Q: A tryptophan on a loop marks this site on the target, a Streptococcus bacteriocin of the lactococcin 972 family.

Target: MAVWVDGGQWNYGVGWSGNFGYSDYLHSTRSHTATVKDGNKFSKDRAEAEAWARASIFKFPPTGMEYFYGF

Starting nanobody: QVQLVESGGGLVQPGGSLRLSCAASGFTIGDYPMTWVRQAPGKGPEWIAVIFDDGTTYRTDSTKGRFTISRDNAKNTLYLQMTSLKPEDTALYYCAKADGHDRDDYYRGPGTQVTVSS

Predicted starting complex, target first:
Amino acid sequence: MAVWVDGGQWNYGVGWSGNFGYSDYLHSTRSHTATVKDGNKFSKDRAEAEAWARASIFKFPPTGMEYFYGF
Amino acid sequence: QVQLVESGGGLVQPGGSLRLSCAASGFTIGDYPMTWVRQAPGKGPEWIAVIFDDGTTYRTDSTKGRFTISRDNAKNTLYLQMTSLKPEDTALYYCAKADGHDRDDYYRGPGTQVTVSS
Repeated sequence: MAVWVDGGQWNYGVGWSGNFGYSDYLHSTRSHTATVKDGNKFSKDRAEAEAWARASIFKFPPTGMEYFYGF
Repeated sequence: QVQLVESGGGLVQPGGSLRLSCAASGFTIGDYPMTWVRQAPGKGPEWIAVIFDDGTTYRTDSTKGRFTISRDNAKNTLYLQMTSLKPEDTALYYCAKADGHDRDDYYRGPGTQVTVSS
């Protein structure tokens, strides 16, 4: 999935290999975050303006994950 | 050398059916999880389905059960049976093999174009 939201580019979903979920968020002016959650397990990354925040979880099957961006 | 080559795409009317093929070489297809992924113009990639080495399959809910992944191990070939095709299924369809635990480590083919239009 690729969406422009809250002034940034958010890319998320199941990756090419079908063995991970990802959340990538880029914002040009604000510090920001990206998160992938699988039940109580999560991966989160924070980045400064103009850098990608990139989070992922490896999982087979790659279903039941939730994806977030933030500030 | 690992190679994947997709075929079977084409122009089809809404409601039609297609079967995509993915010919694999350089590895035994039945020994690895194999996937189908599509990418529509101007959009990010969308995972469609996976088949595991034991034959178990999972698929995305977004296609509402219209697509079925399968394989023929004797032919070293992966398939995607598509039915009830809709304009939103228009995309370049790829098969893929994961090569490791890095999100950038995978093999894919050049893709086969599916166009659903009146």

How do the two meet?

A: Numbering each chain sequentially, without an antibody scheme, target Trp16 lies against binder Val37, Pro45, Tyr94, Tyr106 and Arg108. The nanobody also covers the target's Phe60 loop and reaches the strands bearing Phe20, Tyr22 and Asp24. All structures and binding changes here are computational predictions, not observations.

Q: What happens with V50L in CDR2 and D102F in CDR3?

A: The pair ranks worse, so the start remains the incumbent, the best design so far. Binder Val50 grazes target Phe60 and Pro62, and binder Asp102 grazes target Phe58. The variant has no reliable pose; added bulk may be responsible, but neither substitution is isolated.

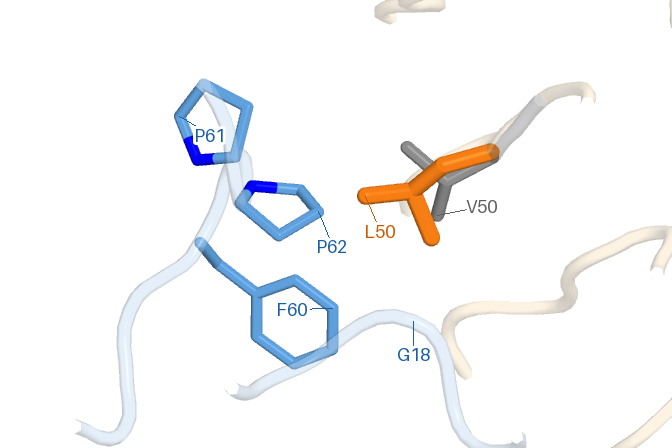
V50L is overlaid on the earlier pose, old side chain gray and new orange, with target Gly18, Phe60, Pro61 and Pro62 in blue. Throughout, dashed lines are the polar contacts of just the one model drawn; the text goes by what most predictions agree on, which may be fewer bonds.

Q: And Y58I in CDR2?

A: It ranks about the same and is not kept. Binder Tyr58 rests on target Pro61, whereas isoleucine finds no lasting partner. Binder Trp47 trades target Val14 for Pro61, which may help compensate.

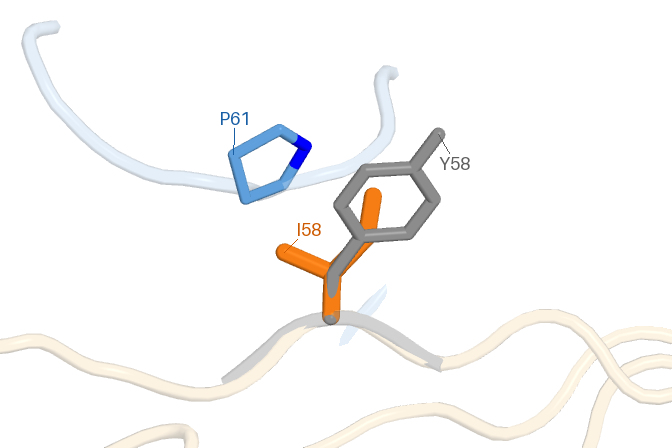
Y58I is shown by target Pro61, with the old binder overlaid on the new pose.

Q: What about A98D in CDR3?

A: Predicted binding is far weaker. Binder Ala98 only brushes target Ser17 and Asn19, and with aspartate the complex cannot be placed confidently. A larger, charged group probably fits poorly so close to that loop.

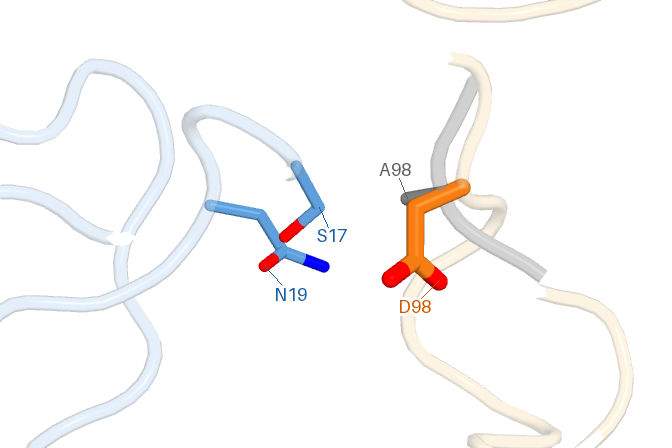
A98D is overlaid on the earlier pose beside target Ser17 and Asn19.

Q: How does F52L in CDR2 fare?

A: Predicted affinity is essentially unchanged, and the incumbent stays. Both side chains lie against target Phe60, so that contact apparently needs no aromatic ring from the binder.

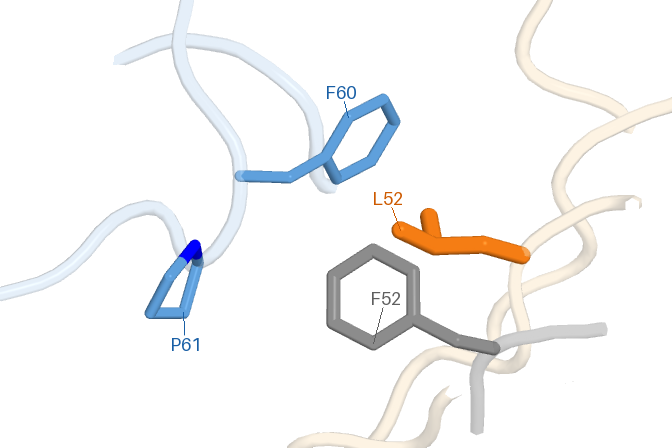
F52L appears beside target Phe60 and Pro61.

Q: And F52K together with D99N in CDR3?

A: This ranks better and becomes the incumbent, carrying both substitutions forward. Lysine gives up the contact with target Phe60, and binder position 99 has no steady partner before or after. The contacts do not explain the gain, and neither substitution can be credited alone.

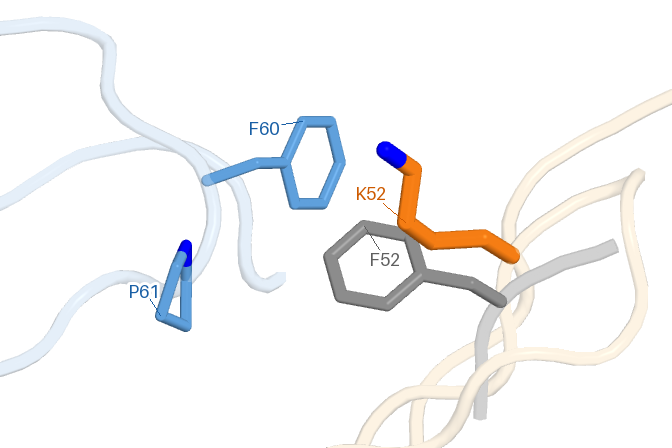
F52K is shown with target Phe60 and Pro61.

Q: What does Y106I in CDR3 do?

A: It ranks level with the incumbent and is set aside. Isoleucine keeps tyrosine's contact with target Trp16 and adds Ser17, while binder Pro33 loses target Phe60 amid other shifts. A nonpolar surface may be enough here.

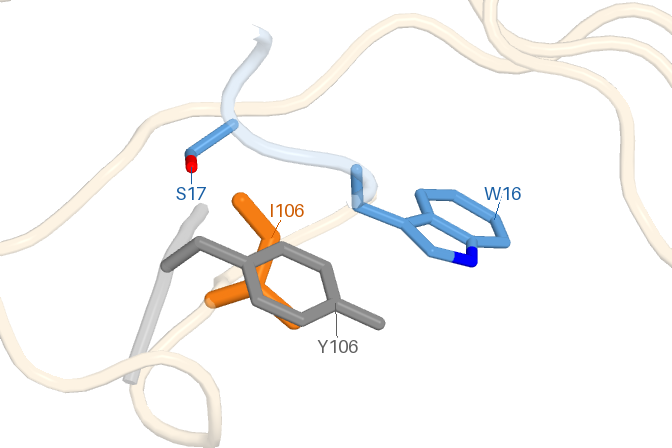
Y106I appears with target Trp16 and Ser17.

Q: Suppose CDR3 takes H101W and R103L?

A: Predicted affinity decreases sharply. Binder His101 leans on target Phe58. Binder Arg103 lies against target Phe20 and Tyr22, forms a salt bridge with Asp24 and hydrogen-bonds to the Ala55 backbone, despite the nearby positive charge of target Arg54. The variant has no dependable pose, and either change could be responsible.

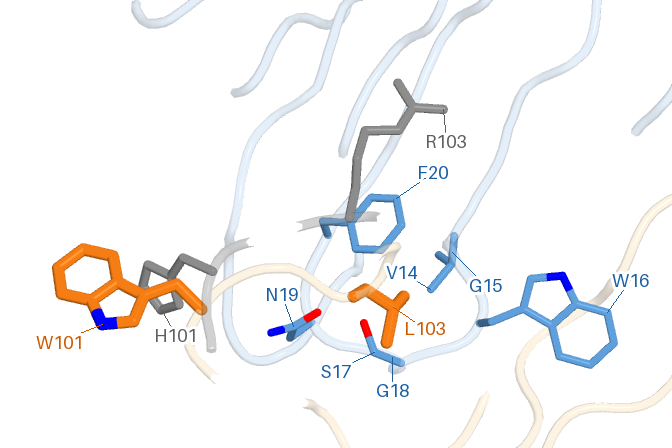
H101W and R103L are overlaid on the earlier pose, with target Val14 through Phe20.

Q: What about R103P alone?

A: It ranks far worse, with no convincing pose. Proline can neither reach target Asp24 nor supply a positive charge, and its rigid ring may also distort CDR3.

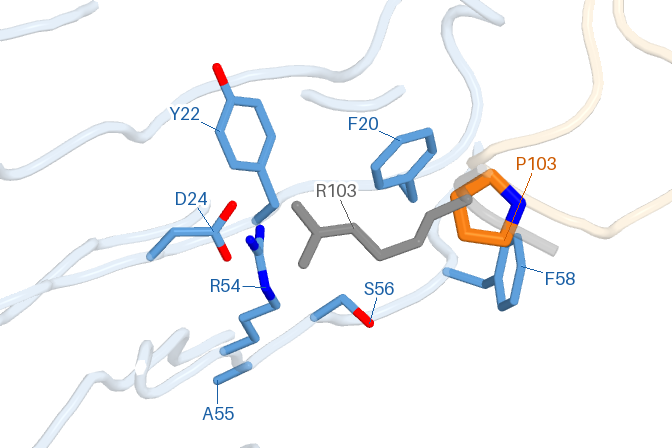
R103P is shown with target Phe20, Tyr22, Asp24 and Arg54.

Q: And R103K with the reversion N99D?

A: Predicted binding is much weaker, and the pose is uncertain. Binder Asn99 has no steady contact, and the starting design docks with aspartate there, so suspicion falls on lysine, though this step does not isolate it. Lysine keeps the charge but lacks arginine's flat guanidinium group, which suits aromatic rings and donates several hydrogen bonds.

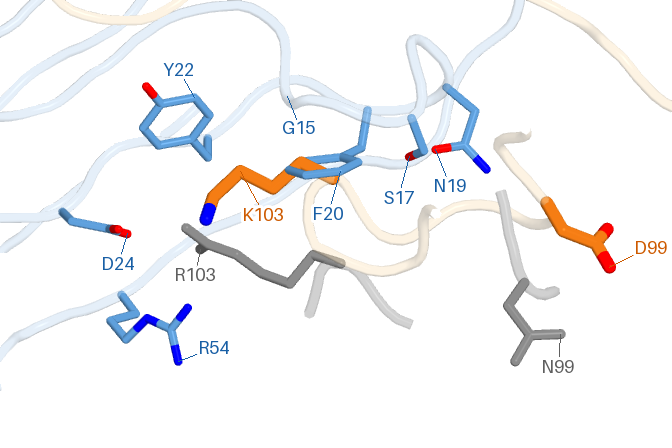
R103K and N99D are overlaid on the earlier pose, with target Asn19, Phe20, Tyr22 and Asp24.

Q: How does R103Y compare?

A: It ranks far below the incumbent, and no trustworthy pose emerges. Tyrosine could in principle meet the target's aromatic rings, but cannot replace the salt bridge to Asp24.

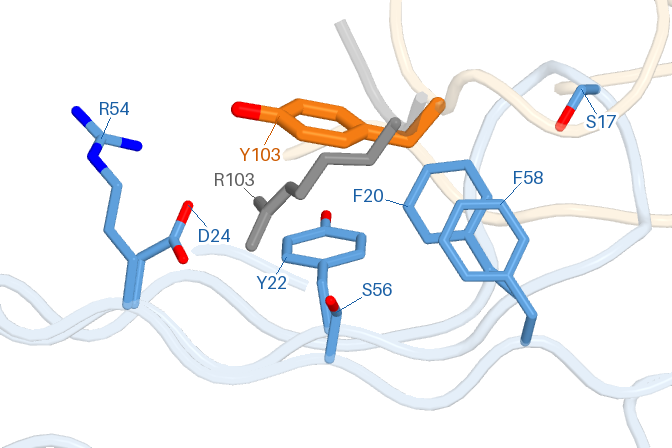
R103Y appears with target Phe20, Tyr22 and Asp24.

Q: What of R103P with Y106F?

A: Predicted affinity falls steeply, leaving no clear pose. Proline alone does similar damage, so this says little about how phenylalanine replaces tyrosine against target Trp16.

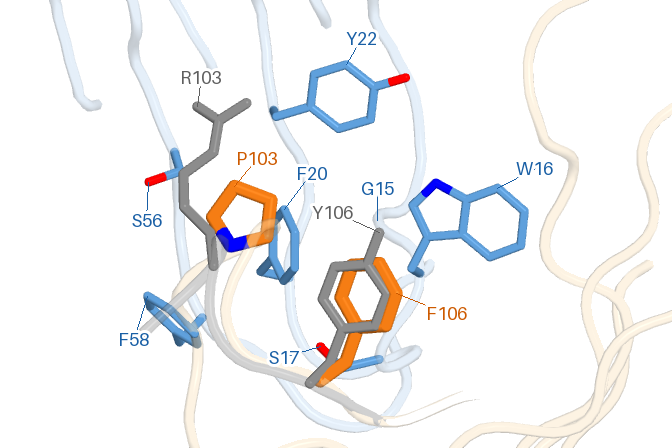
R103P and Y106F are overlaid on the earlier pose, with target Trp16, Phe20 and Tyr22.

Q: And R103L with Y106H?

A: This also ranks far worse, without a settled pose. Losing arginine's polar contacts is the likely cause, although a more polar histidine against target Trp16 may contribute.

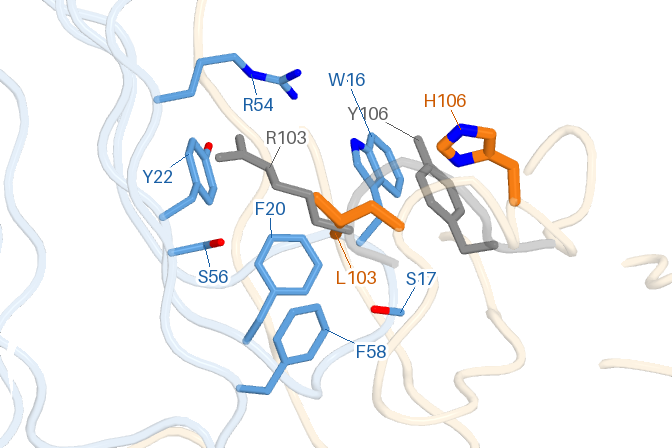
R103L and Y106H are overlaid on the earlier pose, with target Trp16, Phe20 and Tyr22.

Q: What does R103I give?

A: Predicted binding is weaker, though a pose survives. Isoleucine still touches target Phe20 but loses Tyr22, Asp24 and Ala55, and the salt bridge from binder Asp104 to target Arg54 disappears too. Nonpolar contact seems to replace only part of what arginine does.

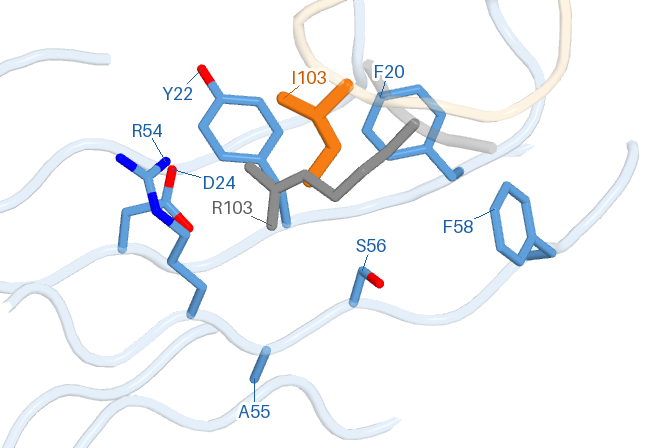
R103I is shown with target Phe20, Tyr22, Asp24 and Arg54.

Q: How about A96W, at the base of CDR3?

A: It ranks worse. Tryptophan presses on target Trp16 and Ser17, which alanine only skims, but binder Tyr94 and Tyr106 lose their hold on Trp16, and binder Arg103 loses its hydrogen bond to target Ala55. The large ring appears to displace useful neighbours.

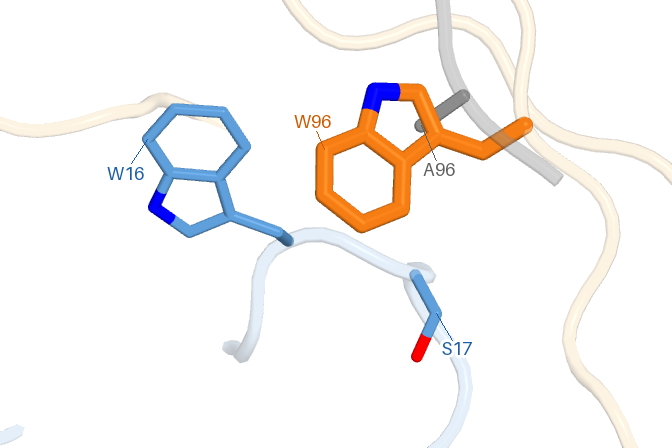
A96W appears beside target Trp16 and Ser17.

Q: And A98G?

A: Predicted affinity increases greatly, making this the incumbent. Alanine brushes target Ser17 and Asn19, glycine only Ser17. Binder Thr35 moves its hydrogen bond from the backbone of target Ser17 to that of Trp16 and leaves Gly18. Removing the methyl group may let the loops settle together or free the CDR3 backbone, an inference consistent with aspartate's poor showing.

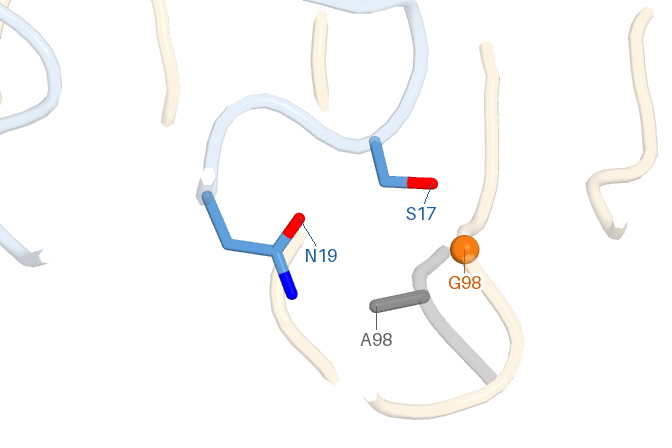
A98G is shown beside target Ser17 and Asn19.

Q: What does R103Y do in this background?

A: It again ranks far worse, with no credible pose. Glycine at binder position 98 apparently does not make arginine's contacts with target Phe20, Tyr22, Asp24 and Ala55 dispensable.

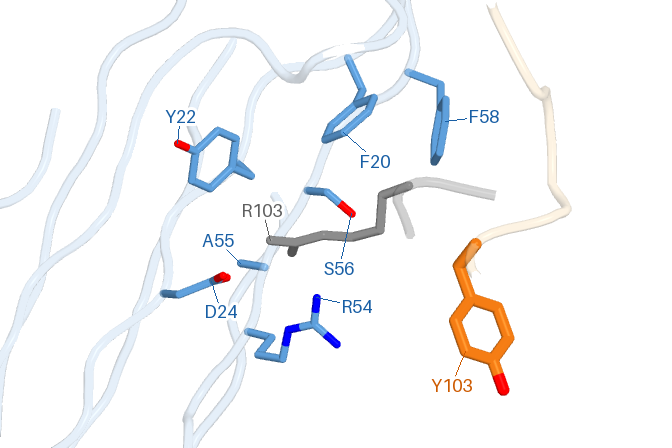
R103Y is overlaid on the earlier pose, with target Phe20, Tyr22, Asp24 and Ala55.

Q: Which design ranks best overall?

A: The one carrying F52K, D99N and A98G. It ranks far better than the start, and its interface is predicted with confidence.

Final nanobody: QVQLVESGGGLVQPGGSLRLSCAASGFTIGDYPMTWVRQAPGKGPEWIAVIKDDGTTYRTDSTKGRFTISRDNAKNTLYLQMTSLKPEDTALYYCAKGNGHDRDDYYRGPGTQVTVSS

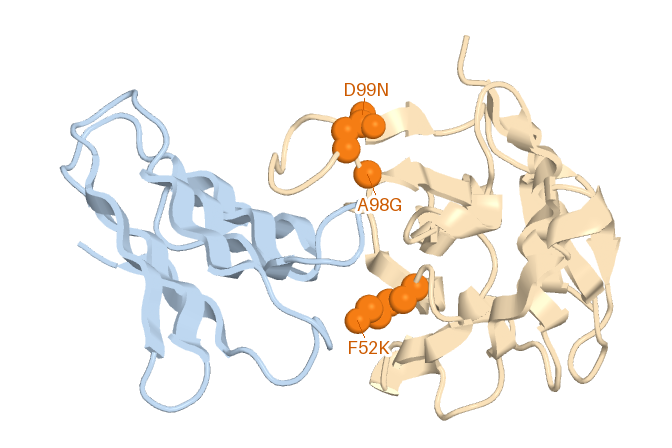
The final complex shows the target in pale blue and the binder in pale orange, with F52K, D99N and A98G marked by orange spheres.

Q: What does this target want from a binder?

A: The predictions favor arginine at binder position 103, combining aromatic contact with a salt bridge to target Asp24, and glycine at 98 beside the Ser17 loop. In the best model, binder Val37, Pro45, Tyr94, Tyr106 and Arg108 surround target Trp16, while binder Thr35 hydrogen-bonds to its backbone. Binder Pro33, Trp47, Val50 and Tyr58 offer a largely nonpolar surface to the Phe60 loop, where Lys52 now also makes contact. Binder His101 meets target Phe58, and binder Asp104 pairs with target Arg54.

Lys52 and Asn99 are favored as a pair, and positions 58 and 106 tolerate isoleucine. The predictions argue against replacing Arg103, putting aspartate at 98, crowding position 96 with tryptophan, or enlarging 50 and 102 together.